The binder covered a mostly hydrophobic face of its target, a response regulator from the Rhizobium/Agrobacterium group. An exposed helix formed the middle of that face, with a strand on one side, a loop on the other and charged residues around the rim. Every structure and effect described here was computed, and none rests on a binding measurement.

Target sequence: MEKLRILLAEDEPLISIFFAELLVEMGYEVCAIEVTEDAAVEAATRLKPDLLIVDRHLKQGSGIVAVARILKEGPVSYIFMTGDRLVREEVPANAIILQKPFLDADVDQAIHAAMQAAGRPF

Starting binder: QKERSSSELLEEILEEVIKGENVNPEDFRELFRLMRKARKKKMSAAEFVKKHKKNIKKVGSVDGENKADAFAKLFYYQDPSLSPADLEELLQ

Here is the predicted structure of the unmutated complex.
């Protein structure tokens, strides 16, 4: 069984490394780590990840907009990360949200929820 | 562009993070491992700092000016509101 391939969009380098190592320890593959909206869209188009995990705010642009742009090219599972209070009108009503701070179990639950919502086996 | 493994990607980003810093990459990796274990045990920040102060000091930023901020980002990456003063106190 192939590892789930995750694109991570997070603009703080130390946070991105720490989170990516957590994902790898859980048995997932991190195929890209991007810091801007445009870079996330470009990498998703090129690498076609199974799952997007994106911070709401990026260095240049928005993780919300990045996901919307990527979805125009085809279905993909996604999770939004946020450290502040999320305004629900900014995301789809059924979007999976990983509210910081979170535990390892919260990450695993969010991934399973996001993959099941798309009807994708993994 | 060819797809890189998770390990290759993480190595490249770590090298970029420590560029210009007086920090050994292997000391960062050891601290990350210790933080992983602490999170699984739900260890508090105070307990972690007390138990692993030596490892934290190895990866503190140069000149000490950003040591507390760098540690806050590494340990409590989900809550960047933890102040440098709070971390300085914990590291005493």
């Amino acid at each position: 069984m192939e590892k789930l391939r995750i694109l991570l969009a997070e603009d703080e380098p130390l946070i991105s490394i720490f989170f990516a190592e957590l994902l790898v320890e859980m048995g997932y593959e991190v195929c890209a780590i991007e810091v801007t909206e445009d870079a996330a869209v470009e990498a998703a188009t090129r690498l076609k990840p199974d799952l997007l995990i994106v911070d709401r705010h990026l260095k240049q642009g928005s993780g919300i907009v990045a996901v919307a742009r990527i979805l125009k090219e085809g279905p993909v599972s996604y999770i939004f990360m946020t450290g502040d209070r999320l305004v629900r009108e900014e995301v789809p009503a059924n979007a999976i949200i990983l509210q910081k701070p979170f535990l390892d179990a919260d990450v695993d639950q969010a991934i399973h929820a996001a993959m099941q919502a798309a009807g994708r086996p993994f | 562009q060819k797809e890189r493994s998770s390990s290759e990607l993480l190595e490249e980003i770590l090298e970029e993070v420590i560029k210009g810093e007086n920090v050994n990459p292997e000391d960062f990796r050891e601290l990350f491992r210790l933080m992983r274990k602490a999170r699984k045990k739900k260890m508090s920040a105070a307990e972690f700092v007390k138990k692993h102060k030596k490892n934290i000091k190895k990866v503190g930023s140069v000149d000490g000016e950003n040591k507390a901020d760098a540690f806050a980002k590494l340990f409590y990456y989900q809550d960047p509101s933890l102040s440098p003063a709070d971390l300085e106190e914990l590291l005493q």

The binder's first helix lay against target I17, A20 and the strand at A32 and I33. Its second helix gathered around target F18 and reached the acidic E21, E25 and D104, while its fourth helix and the following loop lay toward target E12, I15 and F102. Each step applied a set of swaps to the incumbent, the best design up to then.

Taking on E3V/F32N cost the binder predicted affinity, and the starting design stayed. The variant could not be placed reliably on the target. Binder E3 had formed a salt bridge with target R5, and F32 had rested on target I17, F18 and E21. Valine cannot pair with a charge and asparagine is a poor cover for hydrophobic side chains, so either swap could have been responsible.

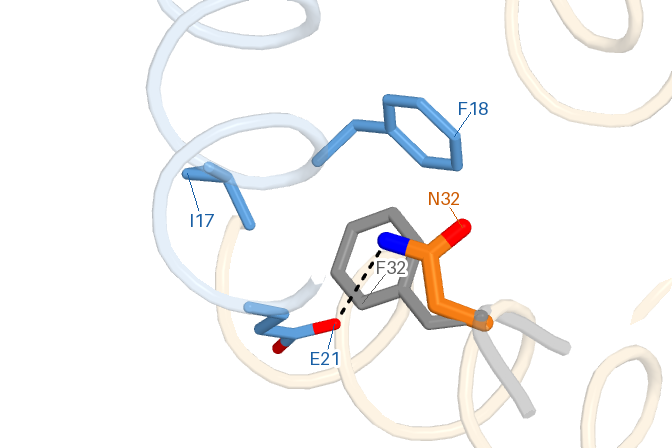
F32N beside target I17, F18 and E21, with the old side chain gray, the new one orange and the target's residues blue. Each close-up shows one of several predicted models, with close polar atoms joined by dashes; the text counts only contacts that most of the models share.

The variant K2N/L10I/L74I gained predicted affinity and became the incumbent. In the first helix, I10 kept the leucine's contacts with target A20 and E21 but let go of I17. In the fourth, I74 settled against target F18, which the leucine had only grazed. Position 2 had no lasting contact in either form. Better cover of F18 was a plausible cause, though nothing isolated it.

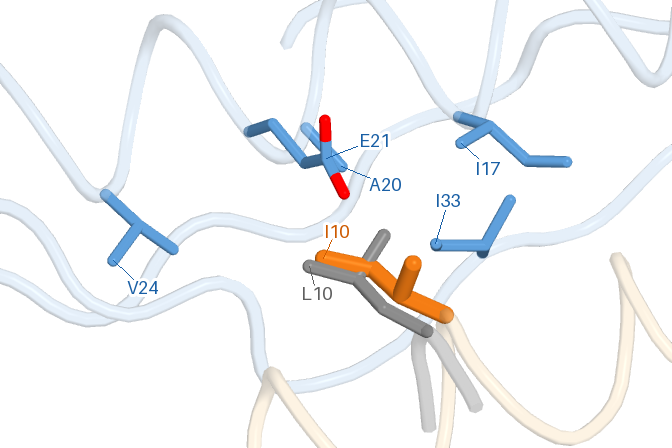
L10I with target I17, A20 and E21.

With L14F/A70L/Y77M, the complex was predicted to form about as readily, and the incumbent stood. Binder F14 touched target I17 as the leucine had, and L70 reached target L14. M77 gave up the tyrosine's contacts with target K100 and P101, kept F102, and added F18 and a backbone hydrogen bond to F102. The new packing may simply have offset what was lost.

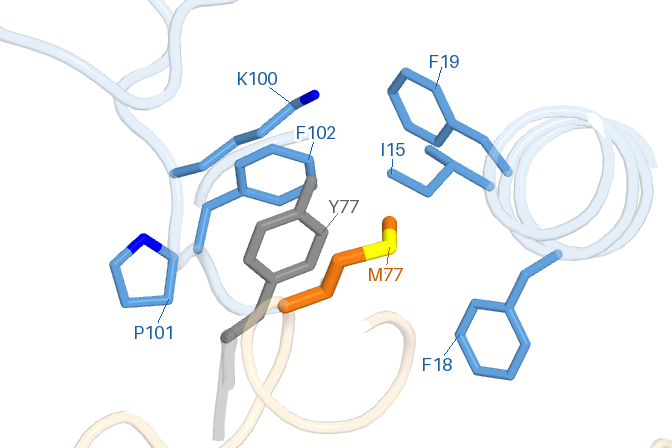
Y77M with target F18, K100, P101 and F102.

Adopting S6Y/I13V/R36N brought a large loss of predicted binding and left no trustworthy model of the complex. Binder S6 had hydrogen bonded to the backbone of target V30, a short-range contact that tyrosine would struggle to reproduce. I13 had touched target P13, I17 and I33. R36 had lain across target F18 while pairing with E21 and E25, and asparagine has neither the reach nor the charge for that.

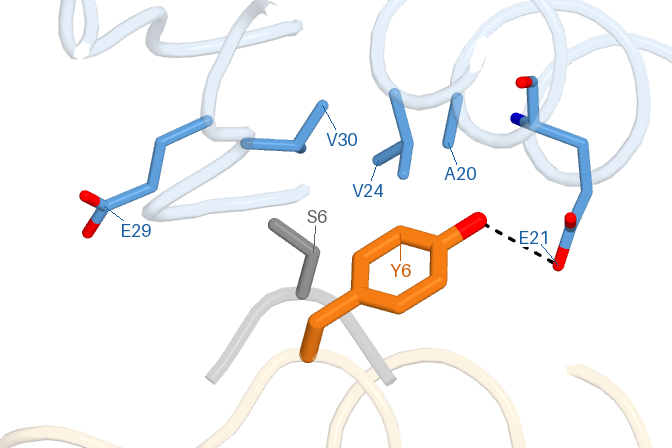
S6Y with target V24, E29 and V30.

For R29D/R36Y/Y77F, predicted affinity fell steeply, with no dependable placement. Binder R29 had made no regular contact, and phenylalanine kept the ring with which Y77 met target K100, P101 and F102. The likelier trouble was the loss of R36's salt bridges, perhaps compounded by adding an aspartate to a helix that faced acidic target residues.

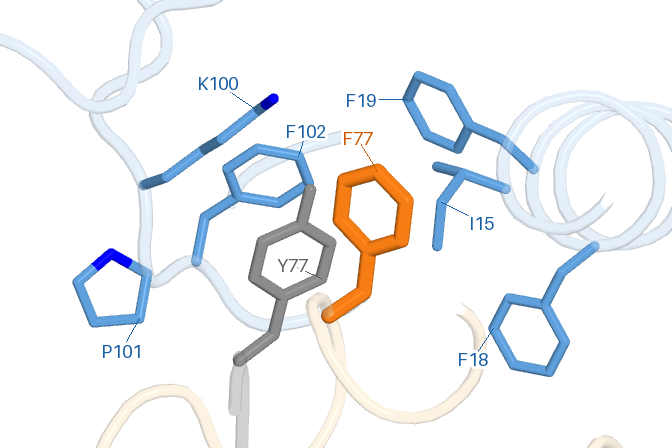
Y77F, laid onto the earlier design's pose, with target K100, P101 and F102.

Once the binder underwent F32A/R39I/Y77L, its complex was expected to form far less readily, and no convincing arrangement emerged. Alanine removed the ring that covered target I17 and F18. Binder R39 had also touched F18 and paired with target D104, while Y77 had rested on the target's loop. Several supports changed together, so their shares could not be separated.

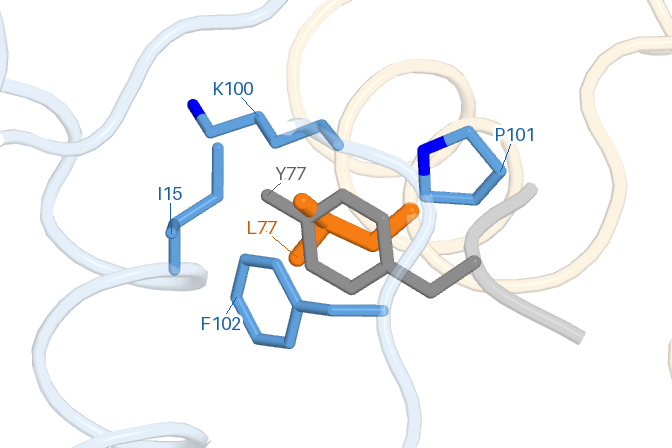
Y77L with target K100, P101 and F102.

Introducing E3R/L9N/I74M resulted in much weaker predicted binding and an uncertain position on the target. Arginine put a positive charge where binder E3 had paired with target R5. Asparagine put a polar group where L9 had lain on target C31 and A32, and methionine replaced the isoleucine against target F18. The first two looked chemically the harshest, but that was only an inference.

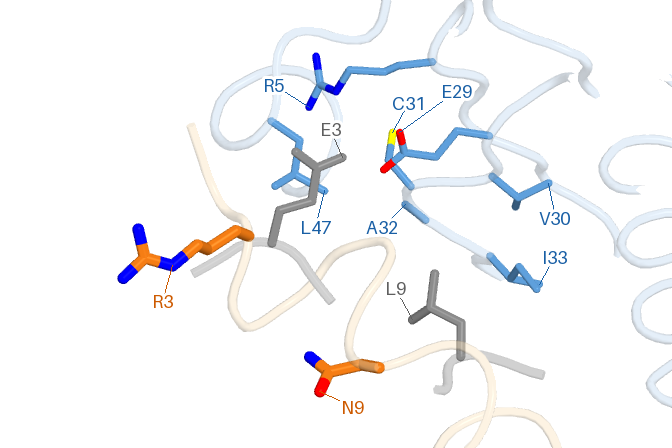
E3R and L9N, laid onto the earlier design's pose, with target R5, C31 and A32.

The variant L9W/Y77D showed a large predicted loss, again without a reliable complex. Tryptophan may have been too bulky for the spot that binder L9 occupied against target C31 and A32. Aspartate, on the opposite flank, offered a short, charged side chain where a ring had met target P101 and F102.

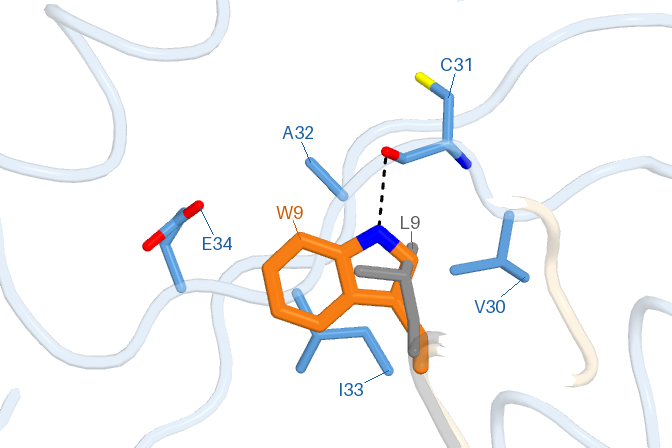
L9W with target C31, A32 and I33.

With F32M/K40M, the complex was predicted to form less readily. Binder M32 still touched target F18 but no longer I17, and M40 merely brushed target E25, with which the lysine had formed a salt bridge. Binder R36 also slipped off F18. A new contact between binder Y76 and target P101 apparently did not make up for the thinner cover of the central helix.

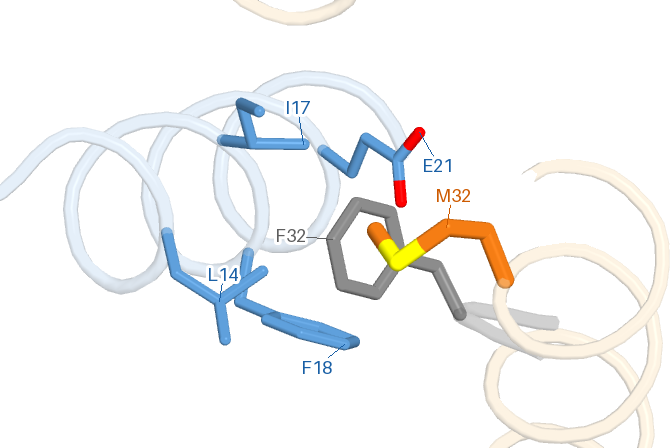
F32M with target I17, F18 and E21.

Taking on S5H/V17A/R39H weakened predicted binding. Binder H5 had no lasting contact, and A17 still touched target P13. H39 stayed on target F18 and hydrogen bonded to D104 in place of the salt bridge. Elsewhere, binder E3 left target L47, R36 lost its pairing with target E21, and I74 came off target F18. That wider loosening may have mattered more than any one local change.

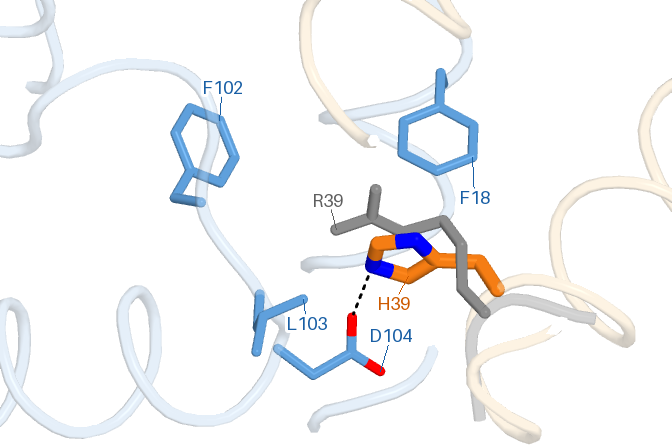
R39H with target F18 and D104.

Predicted affinity rose for L9V/N66R, which became the incumbent. Binder V9 shifted along the strand, from target C31 and A32 to A32 and I33, suggesting that a compact hydrophobic group suited this spot. The asparagine in the fourth helix had made no regular contact, but R66 reached target P13 and formed a salt bridge with target E12, which binder K73 relinquished. Either swap could have supplied the gain.

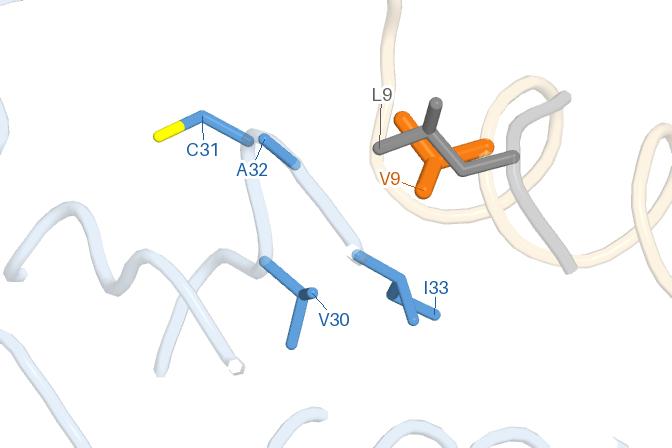
L9V with target C31, A32 and I33.

After F32A/R36L/I74R, the complex was expected to form far less readily and could not be modelled with confidence. All three original side chains had touched target F18. Alanine withdrew a ring, leucine gave up the salt bridges to target E21 and E25, and arginine brought charge to the hydrophobic patch at target I15 and F18. Each change plausibly undermined the centre of the interface.

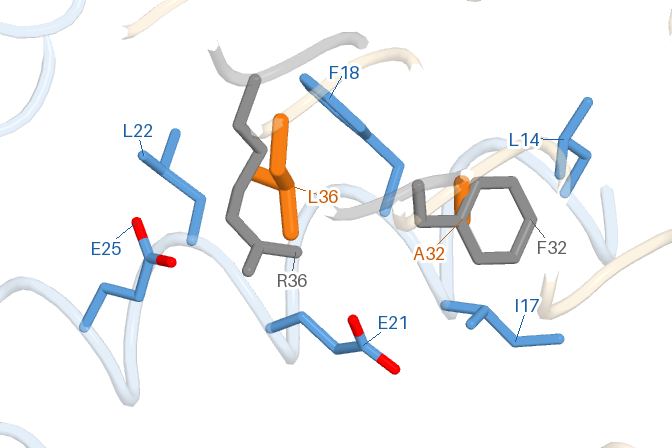
R36L and F32A with target I17, F18, E21 and E25.

Adopting I13A/V17A improved predicted binding, and both swaps were carried forward. Binder A13 kept target I17 and I33 but lost P13, which A17 continued to touch, and binder V9 picked up target C31. Smaller side chains may have let the first helix sit more comfortably, although the contacts did not establish that. The result also made V17A a less likely culprit in the earlier S5H/V17A/R39H loss.

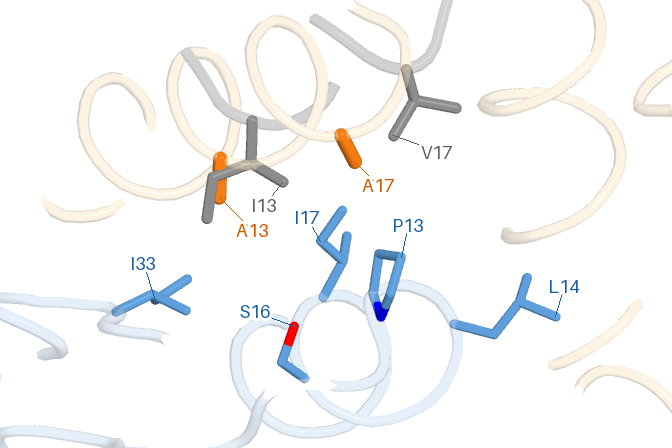
I13A and V17A with target P13, I17 and I33.

The variant I18L/K73E came out roughly level in predicted affinity and was not kept. Binder L18 only skimmed target L14. The lysine at 73 had lain against target I15 and the like-charged K100, whereas glutamate kept I15 and formed a salt bridge with K100. Binder K67 and A70 lost touch with target L14 while R66 gained it, and this reshuffling may have masked any benefit.

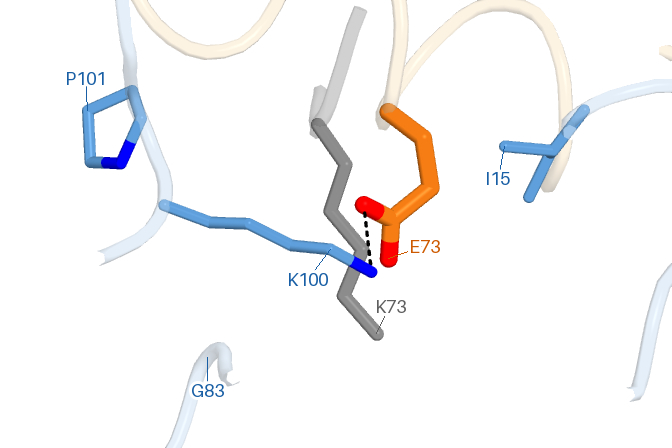
K73E with target I15 and K100.

With V49I/K73E, the complex was predicted to form more readily, giving a new incumbent. Position 49, in the binder's third helix, had no lasting target contact before or after. E73 again paired with target K100 and this time packed against it too, while binder Y76 gained target P101 and F102, and Y77 gained L103. Since the salt bridge had also appeared in the previous step, it was not sufficient alone. The closer fit to the loop, or an indirect effect of I49, may have made the difference.

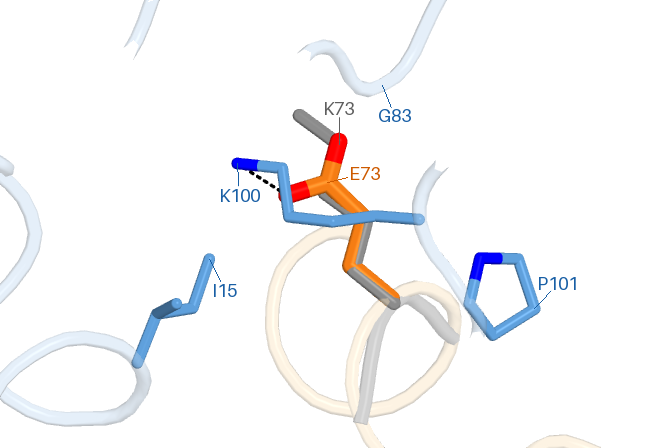
K73E with target I15, K100 and P101.

Introducing F75W/Y76A caused a large loss of predicted binding. Position 75, in the binder loop after the fourth helix, only grazed target P101 with either ring. Y76 had spread over target P101, F102 and L103, whereas alanine reached only P101. The missing cover was the simplest explanation, though tryptophan could also have disturbed the binder's own packing.

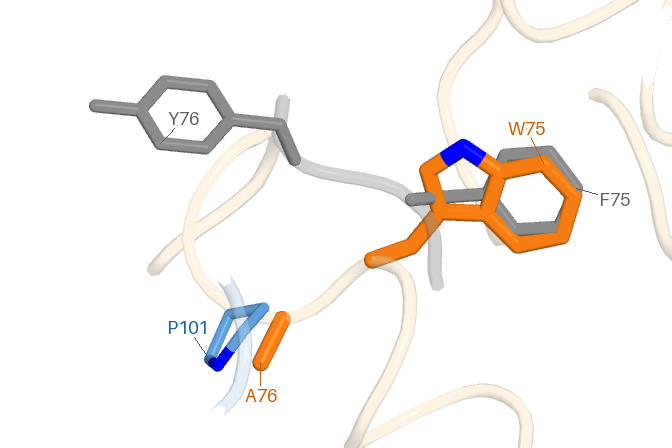
Y76A and F75W near target P101, with the old binder laid onto the new pose.

For M35V/R39F, predicted affinity was about unchanged, and the incumbent stayed. Binder V35 still touched target F18. F39 gave up the arginine's salt bridge to target D104 and hydrogen bond to the F102 backbone, but lay against target F18, L22 and L103. Hydrophobic contact seemed able to stand in for the polar links, so a charge here was not indispensable.

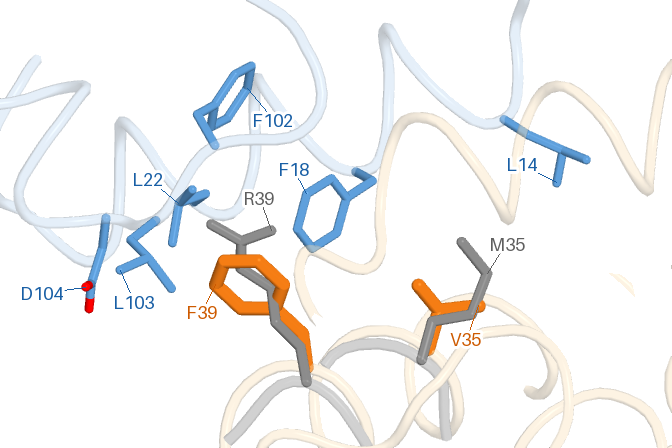
R39F and M35V with target F18, L22, L103 and D104.

When the binder underwent L14V/K54P/A70S, its complex was expected to form more readily, and the variant took over as incumbent. Binder V14 packed against target I17, which the leucine by then hardly reached. S70 kept the alanine's contacts with target L14 and I15, and position 54 made no regular contact in either form. Binder F28 gained target I17, D63 gained target L14, and R66 packed onto target E12, while A13 left target I33. This looked like a modest reseating that could not be assigned to one swap.

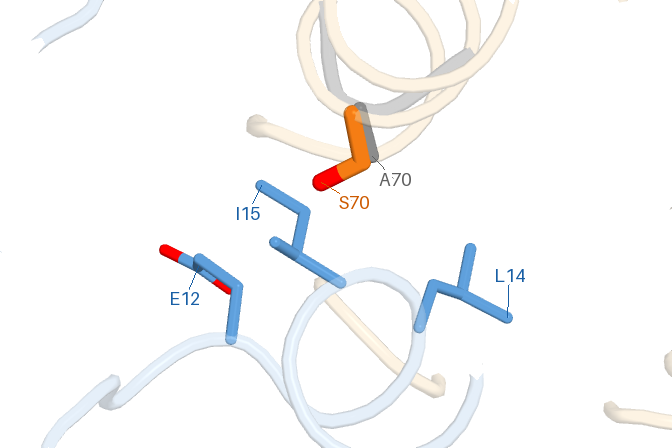
A70S with target E12, L14 and I15.

Taking on S6M/L31M/I74M produced a large drop in predicted binding. Binder M6 touched target V24 and E29 but lost the serine's hydrogen bond to the V30 backbone, and binder E3 came away from target L47. M31 remained marginal to target L14, and M74 kept the isoleucine's contacts with target L14, I15 and F18. The visible losses pointed to position 6, without clearing the other swaps.

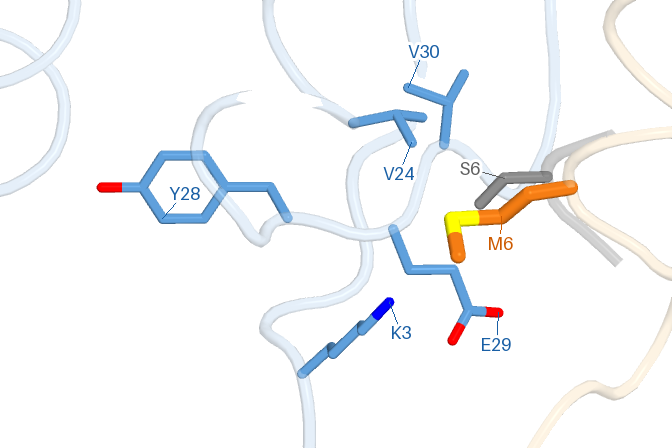
S6M with target V24, E29 and V30.

The best design overall was the incumbent left by L14V/K54P/A70S. It carried K2N/L9V/L10I/I13A/L14V/V17A/V49I/K54P/N66R/A70S/K73E/L74I, had a confidently modelled interface, and was predicted to bind far better than the start.

Final binder: QNERSSSEVIEEAVEEAIKGENVNPEDFRELFRLMRKARKKKMSAAEFIKKHKPNIKKVGSVDGERKADSFAEIFYYQDPSLSPADLEELLQ

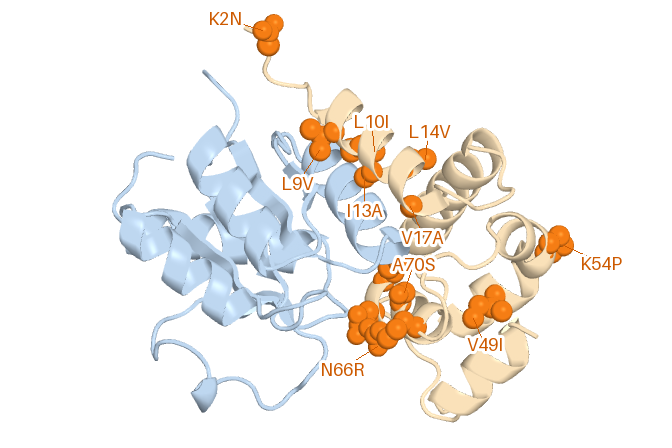
The whole final complex, with the target pale blue, the binder pale orange and the side chains that differ from the start as orange spheres.

For this target, the predictions favored close hydrophobic cover of L14, I15, I17 and F18, supplied by binder F28, F32, M35, F71 and I74. Along the first helix they favored compact side chains: V9 on the target's strand, I10 against target A20, A13 and V14 against target I17, and A17 against target P13. Binder S6 hydrogen bonded to the backbone of target V30, and on the opposite flank the ring of Y76 covered target P101, F102 and L103.

Around that core the favored charges complemented the target's, with binder E3 facing R5, R36 facing E21, K40 facing E25, R66 facing E12 and E73 facing K100. Binder position 39 accepted either arginine reaching target D104 or phenylalanine packing nearby. The predictions argued against replacing binder F32 or R36, shrinking Y76, enlarging S6, putting a polar or very bulky residue at 9, and placing a charge at 74 or 77. Because the swaps always came in groups, these preferences were inferences, best supported at 32 and 36, where several different replacements all accompanied a predicted loss.